# Designing an antibody Fv against a Selenomonas DUF739 family protein

The target is a DUF739 family protein from Selenomonas: MKLVSFSYDKLRGKIREVFGTQDRFAEALGMSKSTLSQKLNNSSEFTQQEMMDSMRLLKQSLTQLDEYFFTPEVRKTE

The starting Fv, numbered sequentially along each chain: VH: EVQLVESGGGLVQPGGSLRLSCAASGFTFDDYAMDWVRQAPGKGLEWVADVFAKHNIKIYNQRFKGRFTLSVDRSKNTLYLQMNSLRAEDTAVYYCARLMYDYGPFDYWGQGTLVTVSS VL: DIQMTQSPSSLSASVGDRVTITCKASQDIFDDLAWYQQKPGKAPKLLIYSADNLETGVPSRFSGSGSGTDFTLTISSLQPEDFATYYCQQYPLLPLTFGQGTKVEIK

Structure prediction before any mutation:
């Protein structure tokens, strides 16, 4: 079984809109900027708690959770 | 109108088990996270656990580590809390509550169900 | 975990009084603070969310203020139905945590 890579493009955009920088958002989540960068680049996964905390911090309805955390990456050469 | 109705509370001996239910109506169950919050007699409020049923996301207060389990029947819009290895300190009114979809506080609460753990 | 500390633990007041309750968070919670009212034998009722937004149906004598770590609930002119226990709650981060409560009693 193989892990699915996710696009975090919508999440990155909302972070910039609400917090200005990824560093500010990482601080709000209580994680290092390198840890957040690793998750956004698919080097590690967001935990369930981190996803739910993110939605509250960004003030987004849970109806949008799929668009933020569960959008599969589209492979251009595939 | 939003309604949350808890049931399943009662008297149980230490070490025993109990399953609480919360029947929800008046809203789209899959759009909201639902939580259990408890209140010991004469005390403040304590968060127990959260579920977002659509994605089977379940998050527990680590104080209850391994003793409490959430489950959901999406066809009945019903949330359950299975409580095992109960202790006297678990005596409380257990509330079911819905998170406000935009902001995260609890906008609707059930009436609560009393759990008494006593020898 | 974010600790929420309310002050005072209880107070006595008369109808018509201005009542102020404070809530302090152990770290920055931005404006993600809610206030609840709870009467004996009843579930909590949401009064204020996002520090200063009144929930629908809540009388305008209730107001909230603050950001960061220091928050205040004010009742401008206390009414008989306002004698209750009040709780603050932070909600940006799990575990969700509440203040210990402030009981408002008739003098």
């Amino acid at each position: 079984m193989k892990l699915v890579s996710f696009s975090y493009d919508k999440l990155r955009g909302k972070i910039r809109e609400v917090f200005g920088t990824q560093d500010r958002f990482a601080e709000a989540l209580g994680m290092s900027k390198s840890t957040l960068s690793q998750k956004l680049n698919n080097s590690s996964e967001f935990t369930q708690q981190e996803m739910m905390d993110s939605m509250r911090l960004l003030k987004q309805s849970l109806t949008q959770l799929d668009e933020y955390f569960f959008t599969p990456e589209v492979r251009k050469t595939e | 109108e939003v309604q949350l109705v808890e049931s399943g509370g009662g008297l149980v001996q230490p070490g025993g088990s109990l399953r609480l239910s919360c029947a929800a109506s008046g809203f789209t169950f899959d759009d909201y996270a639902m939580d259990w919050v408890r209140q010991a007699p004469g005390k403040g409020l304590e968060w127990v656990a959260d579920v977002f049923a659509k994605h089977n996301i379940k998050i527990y207060n680590q104080r209850f580590k391994g003793r409490f389990t959430l489950s959901v029947d999406r066809s009945k819009n019903t949330l359950y809390l299975q409580m095992n290895s109960l202790r006297a300190e678990d005596t409380a009114v257990y509330y079911c509550a819905r998170l406000m979809y935009d902001y995260g506080p609890f906008d609707y609460w059930g009436q609560g169900t009393l759990v008494t753990v006593s020898s | 975990d974010i600790q929420m500390t309310q002050s005072p633990s209880s107070l006595s007041a008369s109808v018509g009084d201005r009542v102020t309750i404070t809530c302090k968070a152990s770290q920055d919670i931005f404006d993600d603070l809610a206030w609840y009212q709870q009467k004996p034998g009843k579930a909590p009722k949401l009064l204020i969310y996002s520090a200063d937004n009144l929930e629908t149906g809540v009388p305008s004598r209730f107001s909230g203020s603050g950001s960061g770590t220091d928050f205040t609930l004010t009742i401008s002119s206390l009414q008989p139905e306002d004698f209750a226990t009040y709780y603050c709650q932070q909600y940006p981060l799990l575990p969700l945590t509440f203040g210990q409560g402030t009981k408002v009693e008739i003098k």

Every structure and binding outcome here comes from computational prediction, not measurement.

## Heavy p.Ile57Thr

Heavy Ile57, in CDR-H2, lies against target Gln48 and Met52. With threonine there, the variant ranks far worse than the starting design, which remains the baseline. No reliable pose emerges, but a smaller, polar side chain probably covers the methionine poorly.

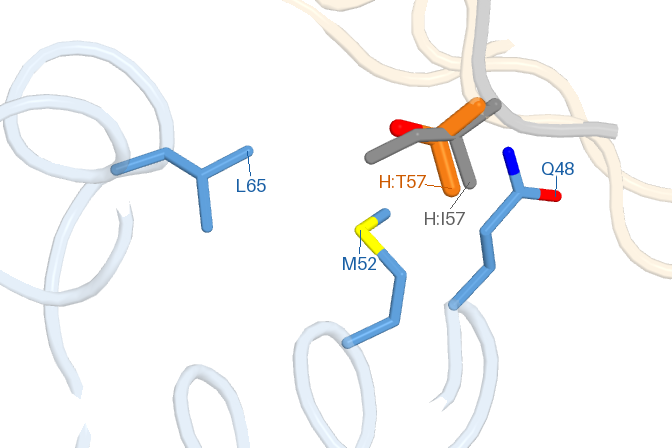
Heavy p.Ile57Thr overlaid on the baseline pose, with the old side chain gray, the new one orange, and target Gln48, Met52 and Leu65 blue. Throughout, dashed lines are the polar contacts of just the one model drawn; the text goes by what most predictions agree on, which may be fewer bonds.

## Light p.Pro92Trp

Tryptophan replaces light Pro92, a CDR-L3 residue resting on target Leu57. Computed binding goes down sharply, and the Fv cannot be placed with confidence. The indole may be too bulky, or the loop may need proline's rigidity.

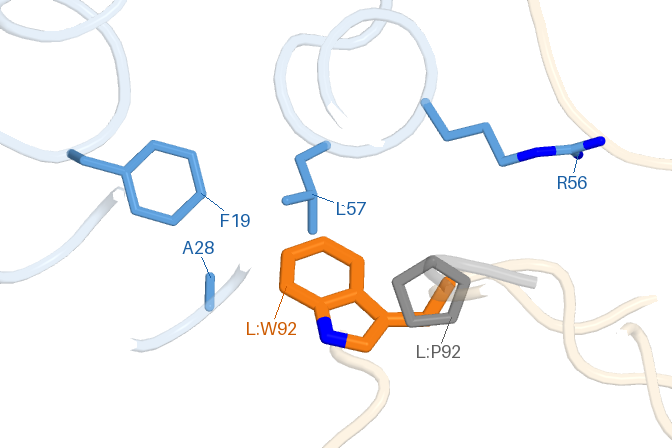
Light p.Pro92Trp with target Phe19, Ala28, Arg56 and Leu57.

## Heavy p.Ala33Glu

Heavy Ala33 in CDR-H1 only grazes target Met52 and Leu62. The glutamate variant is far inferior by the score. Its pose is uncertain, though a longer, charged side chain would plausibly fit badly beside these hydrophobic residues.

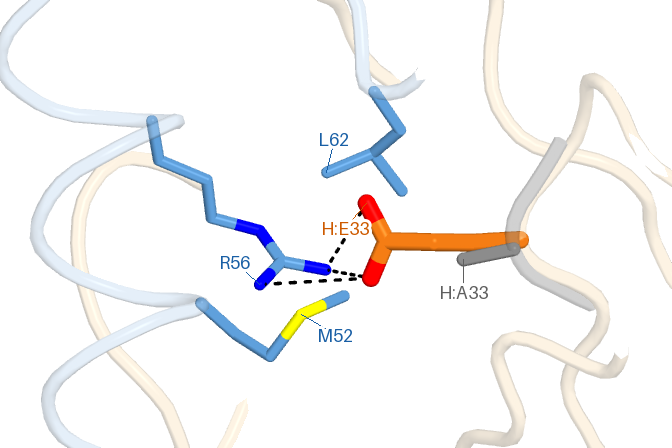
Heavy p.Ala33Glu near target Met52, Arg56 and Leu62.

## Light p.Leu96Phe

Light Leu96 in CDR-L3 just reaches target Arg56. With phenylalanine, the variant ranks better and becomes the baseline. The ring packs against that arginine, while light Leu94 stops doing so. A broad aromatic face likely suits arginine's long side chain and flat, charged tip.

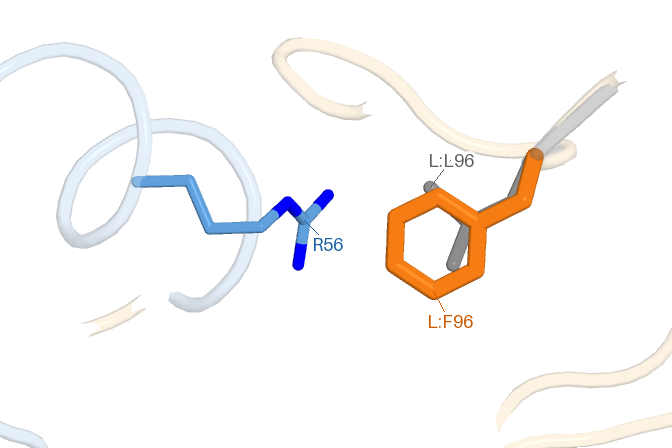
Light p.Leu96Phe beside target Arg56.

## Heavy p.Tyr103Asp + light p.Phe30Glu + light p.Asp31Thr

Heavy Tyr103 in CDR-H3 has no consistent partner. In CDR-L1, light Phe30 covers target Phe19, Ala28 and Leu57, and light Asp31 forms a salt bridge with target Lys59. The combination is predicted to bind much more weakly and yields no trustworthy pose. Putting a charge on the hydrophobic patch is a reasonable suspect, but that replacement is not tested alone.

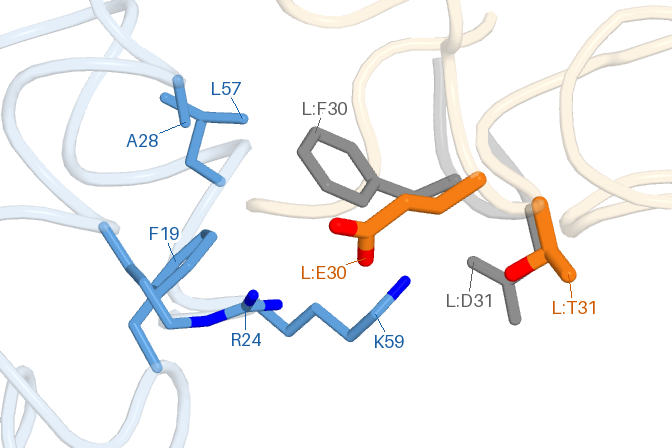
Light p.Phe30Glu + p.Asp31Thr overlaid on the baseline pose, with target Phe19, Ala28, Leu57 and Lys59.

## Heavy p.Tyr101Glu + heavy p.Asp102Tyr + light p.Asp32Tyr

In CDR-H3, heavy Tyr101 leans on target Ser61, which heavy Asp102 merely brushes. Light Asp32 in CDR-L1 pairs its charge with target Lys59. Computed binding goes up, and all three replacements enter the baseline.

Heavy Glu101 now hydrogen-bonds to target Ser61 as well as touching it, and heavy Tyr102 lies along target Gln60 and Ser61. Light Tyr32 contacts target Leu57 and Lys59 and hydrogen-bonds to the leucine's backbone. Meanwhile, light Phe30 leaves target Leu57, and heavy Lys58 loses a backbone hydrogen bond with target Gln48. The new contacts apparently outweigh these losses and the missing salt bridge, though the credit belongs to the set.

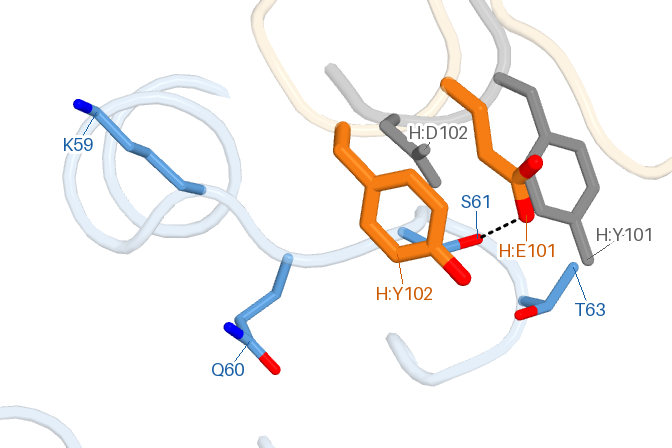
Heavy p.Tyr101Glu + p.Asp102Tyr with target Lys59, Gln60, Ser61 and Thr63.

## Light p.Asp31Ala

Alanine replaces light Asp31, still salt-bridged to target Lys59. The variant ranks about the same, so the baseline keeps aspartate. Alanine makes no lasting contact, suggesting that the bridge adds little, as is common when water competes for the charges.

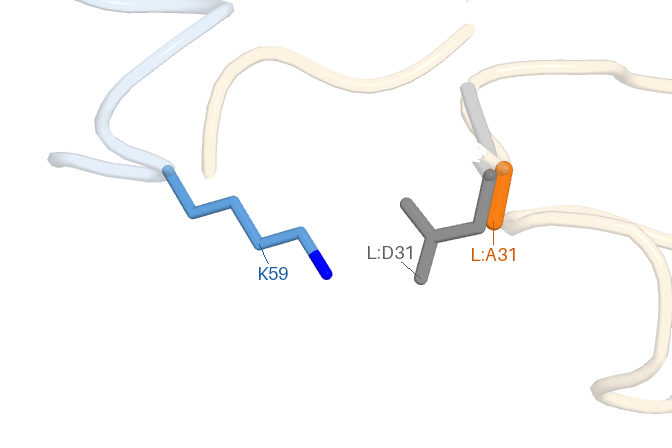
Light p.Asp31Ala beside target Lys59.

## Heavy p.Asp50Glu + light p.Leu93Phe + light p.Leu94Gly

Heavy Asp50 in CDR-H2 skims target Met52. In CDR-L3, light Leu93 sits against target Asp53, while light Leu94 touches target Gln49 and makes backbone hydrogen bonds to both. This variant ranks far worse and is dropped.

Yet it gains contacts. Heavy Glu50 and Lys54 form salt bridges with target Arg56 and Asp66 respectively, heavy Lys58 regains its backbone bond, and light Phe93 reaches target Ala28 and Leu57 in place of Asp53. Light Gly94 keeps only the bond to target Asp53. Glycine may loosen the loop, but the replacements cannot be separated.

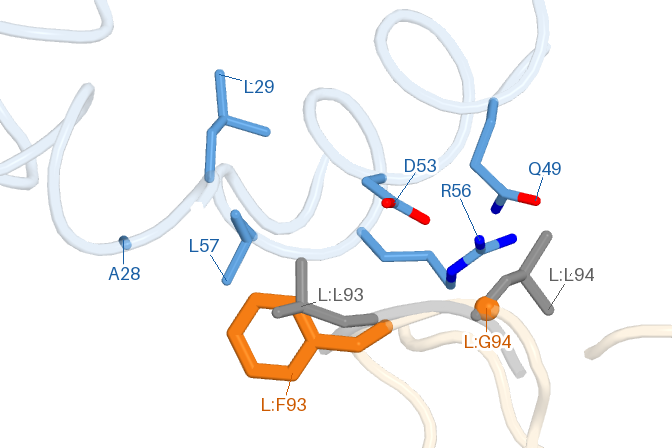
Light p.Leu93Phe + p.Leu94Gly with target Ala28, Gln49, Asp53 and Leu57.

## Heavy p.Gly104Tyr

Heavy Gly104 in CDR-H3 has only marginal contact with target Arg56. The tyrosine variant is predicted to bind more tightly and is carried forward. Its ring settles against target Met55, Arg56 and Leu62, and it hydrogen-bonds to the backbone of target Gln60, although heavy Tyr103 loses a contact with target Lys59. Tyrosine seems to fill unused space and anchor itself there.

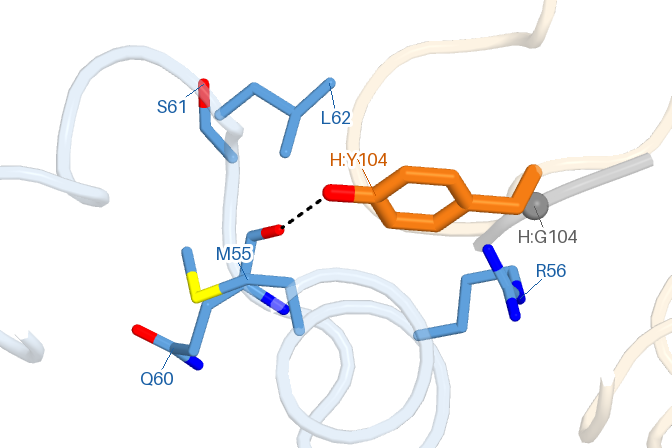
Heavy p.Gly104Tyr among target Met55, Arg56, Gln60 and Leu62.

## Heavy p.Ile57Val + light p.Leu93Phe + light p.Phe96Met

In this baseline, heavy Ile57 meets target Gln48 and Met52, light Leu93 meets target Leu29 and Asp53, and light Phe96 meets target Arg56. Replacing all three sends computed binding down steeply, with no dependable pose to inspect. Trimming the isoleucine, enlarging the leucine and removing the ring could each disturb the fit.

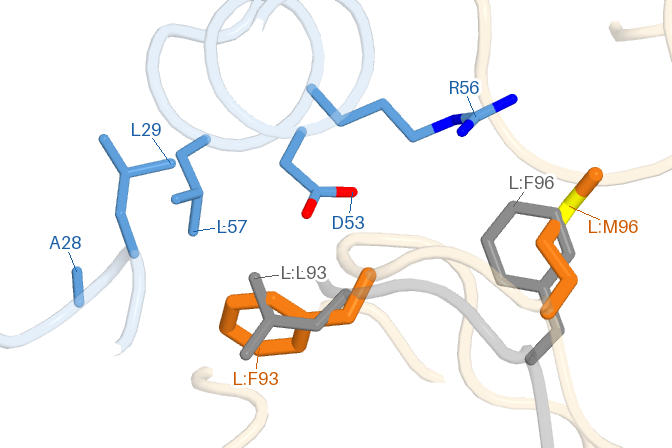
Light p.Leu93Phe + p.Phe96Met with target Leu29, Asp53 and Arg56.

## Light p.Tyr32Ser

Light Tyr32 touches target Leu57 and Lys59 and bonds to the former's backbone. Serine leaves predicted binding essentially unchanged, and tyrosine stays. The serine finds no stable partner and light Leu93 loses target Leu29, but light Phe30 returns to target Leu57, which may compensate.

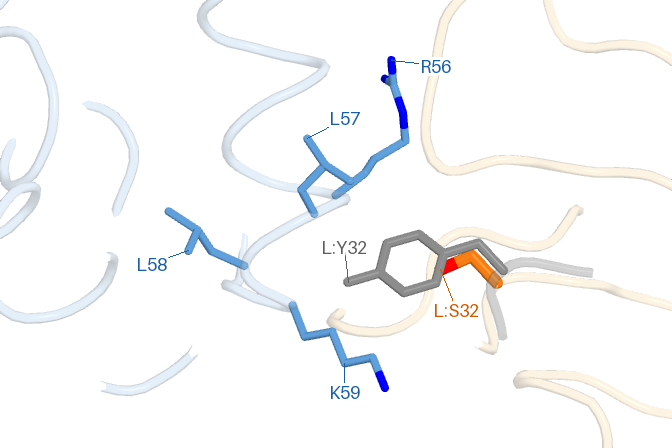
Light p.Tyr32Ser alongside target Arg56, Leu57, Leu58 and Lys59.

## Light p.Leu94Ile

Light Leu94, which contacts target Gln49 and bonds through its backbone to target Gln49 and Asp53, becomes isoleucine. The result is comparable by the score and is not adopted. Isoleucine preserves those interactions and adds contact with target Arg56, while light Leu93 loses target Leu29. Backbone bonds probably tolerate so similar a side chain.

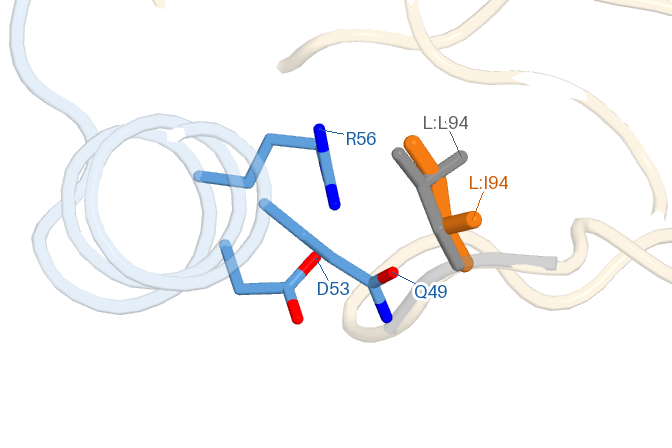
Light p.Leu94Ile with target Gln49, Asp53 and Arg56.

## Light p.Phe96Leu

This replacement returns light Phe96, lying against target Arg56, to the original leucine. The variant ranks worse, so phenylalanine remains. Leucine again hardly reaches the arginine, and light Leu93 slips off target Leu29. The ring evidently still matters with the remodelled CDR-H3.

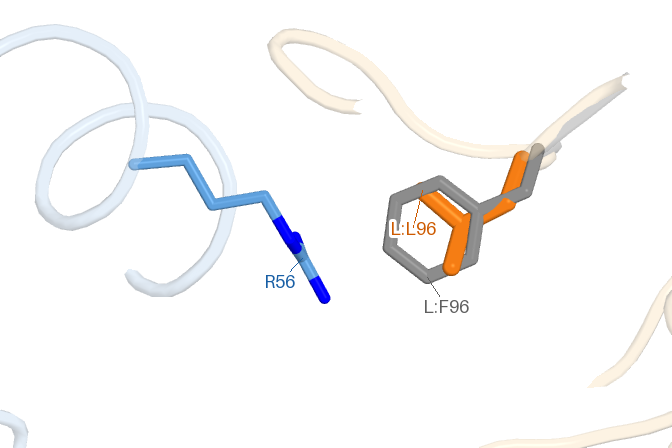
Light p.Phe96Leu next to target Arg56.

## Heavy p.Ile59Val

Heavy Ile59 in CDR-H2 rests on target Gln49 and Met52. Valine ranks roughly level, leaving the baseline as it is. It contacts target Gln48 and Gln49, and heavy Lys58 recovers its backbone bond to target Gln48, perhaps offsetting the lost methionine contact.

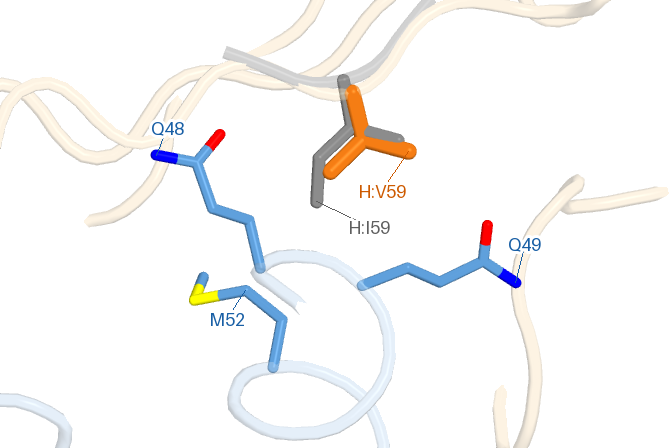
Heavy p.Ile59Val with target Gln48, Gln49 and Met52.

## Heavy p.Ala33Trp

Heavy Ala33, at the fringe of target Met52 and Leu62, now becomes tryptophan. The variant is predicted to bind far more weakly, and its placement is unresolved. Since charged and aromatic replacements both fare badly, limited room is the simplest shared explanation.

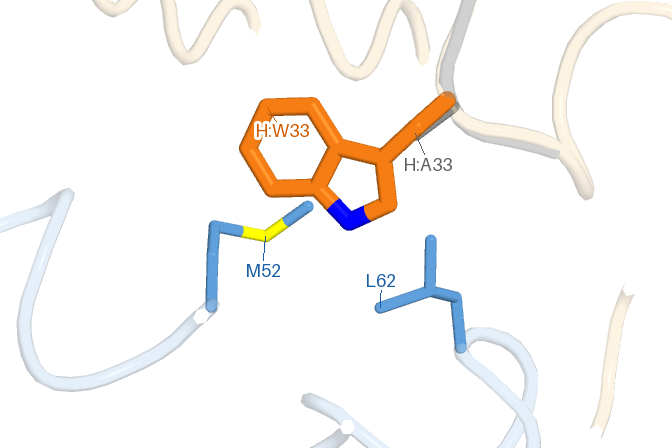
Heavy p.Ala33Trp overlaid on the baseline pose, with target Met52 and Leu62.

## Heavy p.Tyr104Leu

Heavy Tyr104 engages target Met55, Arg56, Leu62 and the Gln60 backbone. Leucine is inferior by the score, so tyrosine is retained. The leucine holds no persistent contact, heavy Glu101 loses target Ser61, and heavy Tyr102 loses target Gln60. Heavy Asn56, Lys58 and Ile59 pick up target Gln48 without making up the difference. Tyrosine's reach and hydroxyl likely help seat the whole CDR-H3 loop.

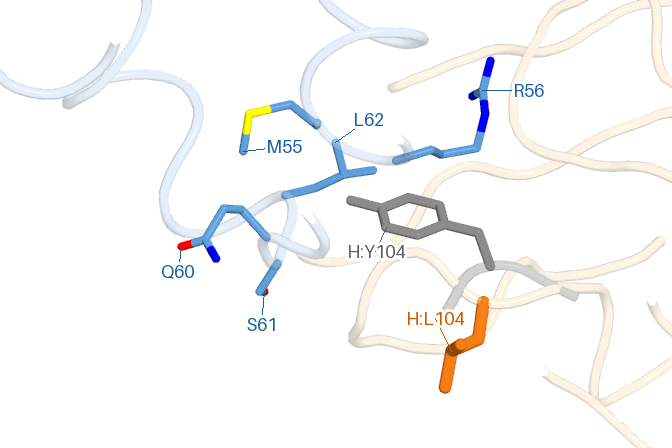
Heavy p.Tyr104Leu among target Met55, Arg56, Gln60, Ser61 and Leu62.

## Heavy p.Glu101Asn

Heavy Glu101 touches and hydrogen-bonds to target Ser61. With asparagine, computed binding holds about steady, and the baseline keeps glutamate. Asparagine preserves both interactions and adds a bond to the backbone of target Leu62, while light Leu93 loses target Leu29. A negative charge appears unnecessary here.

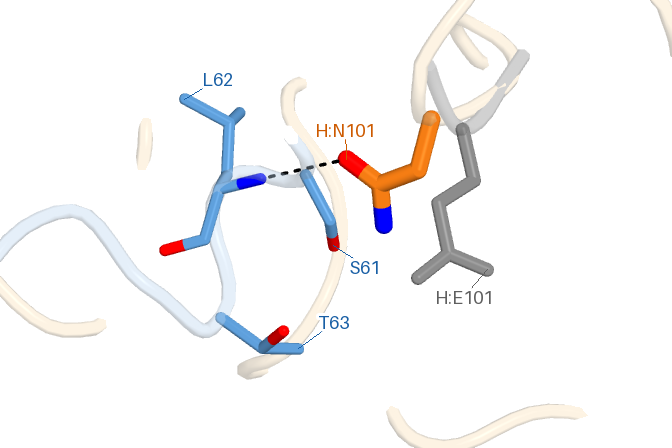
Heavy p.Glu101Asn with target Ser61, Leu62 and Thr63.

## Heavy p.Tyr32Val

Heavy Tyr32 in CDR-H1 makes only glancing contact with target Leu62. The valine variant ranks worse and is set aside. That contact stays marginal, so it cannot explain the result. However, heavy Glu101 loses target Ser61, and heavy Tyr102 shifts from target Gln60 to Met52 and Arg56. Heavy Tyr32 may therefore act by supporting CDR-H3.

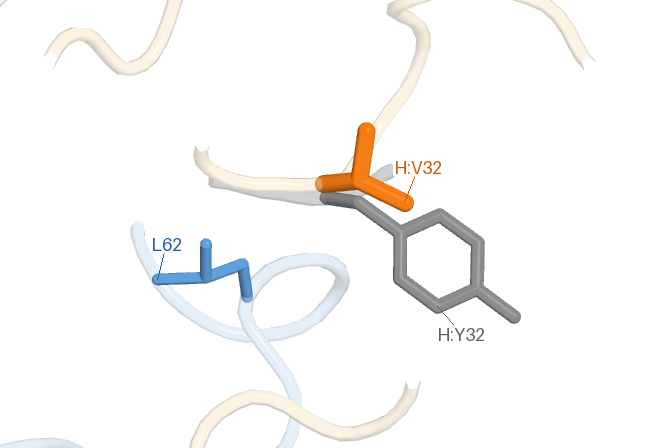
Heavy p.Tyr32Val near target Leu62.

## The final design and what the target wants

The best design carries heavy p.Tyr101Glu + p.Asp102Tyr + p.Gly104Tyr and light p.Asp32Tyr + p.Leu96Phe. It ranks far better than the start, and its interface is confidently predicted.

Its sequence: VH: EVQLVESGGGLVQPGGSLRLSCAASGFTFDDYAMDWVRQAPGKGLEWVADVFAKHNIKIYNQRFKGRFTLSVDRSKNTLYLQMNSLRAEDTAVYYCARLMEYYYPFDYWGQGTLVTVSS VL: DIQMTQSPSSLSASVGDRVTITCKASQDIFDYLAWYQQKPGKAPKLLIYSADNLETGVPSRFSGSGSGTDFTLTISSLQPEDFATYYCQQYPLLPFTFGQGTKVEIK

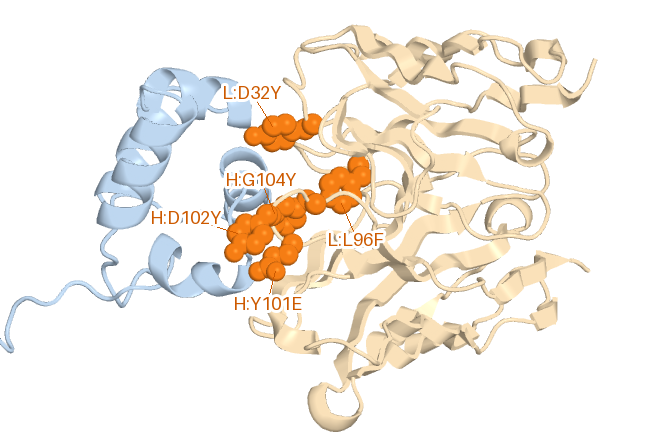
The whole final complex, with the target pale blue, the binder pale orange, and side chains that differ from the start as orange spheres.

The predictions favor aromatic side chains around target Arg56. Light Phe96 and heavy Tyr104 have the clearest support, since each ranks better when introduced alone and worse when changed to leucine. Beside target Gln60 and Ser61, the modelled interface uses heavy Tyr102, never tested alone, and a hydrogen-bonding residue at heavy 101, either glutamate or asparagine.

The predictions also favor keeping hydrophobic cover on both flanks. Heavy Phe52 and Ile57 meet target Met52, while light Phe30 and Pro92 cover the patch of target Phe19, Ala28 and Leu57. Of these, only heavy Ile57 and light Pro92 are probed singly. CDR-L3 adds backbone hydrogen bonds to target Gln49, Asp53 and Arg56, with leucine or isoleucine serving at light 94. Light 31, light 32 and heavy 59 each tolerate a smaller residue.

The computed outcomes argue against enlarging heavy Ala33, or placing threonine at heavy 57, tryptophan at light 92 or valine at heavy 32. Glutamate at light 30, phenylalanine at light 93 and glycine at light 94 also deserve caution, although they appear only in combinations.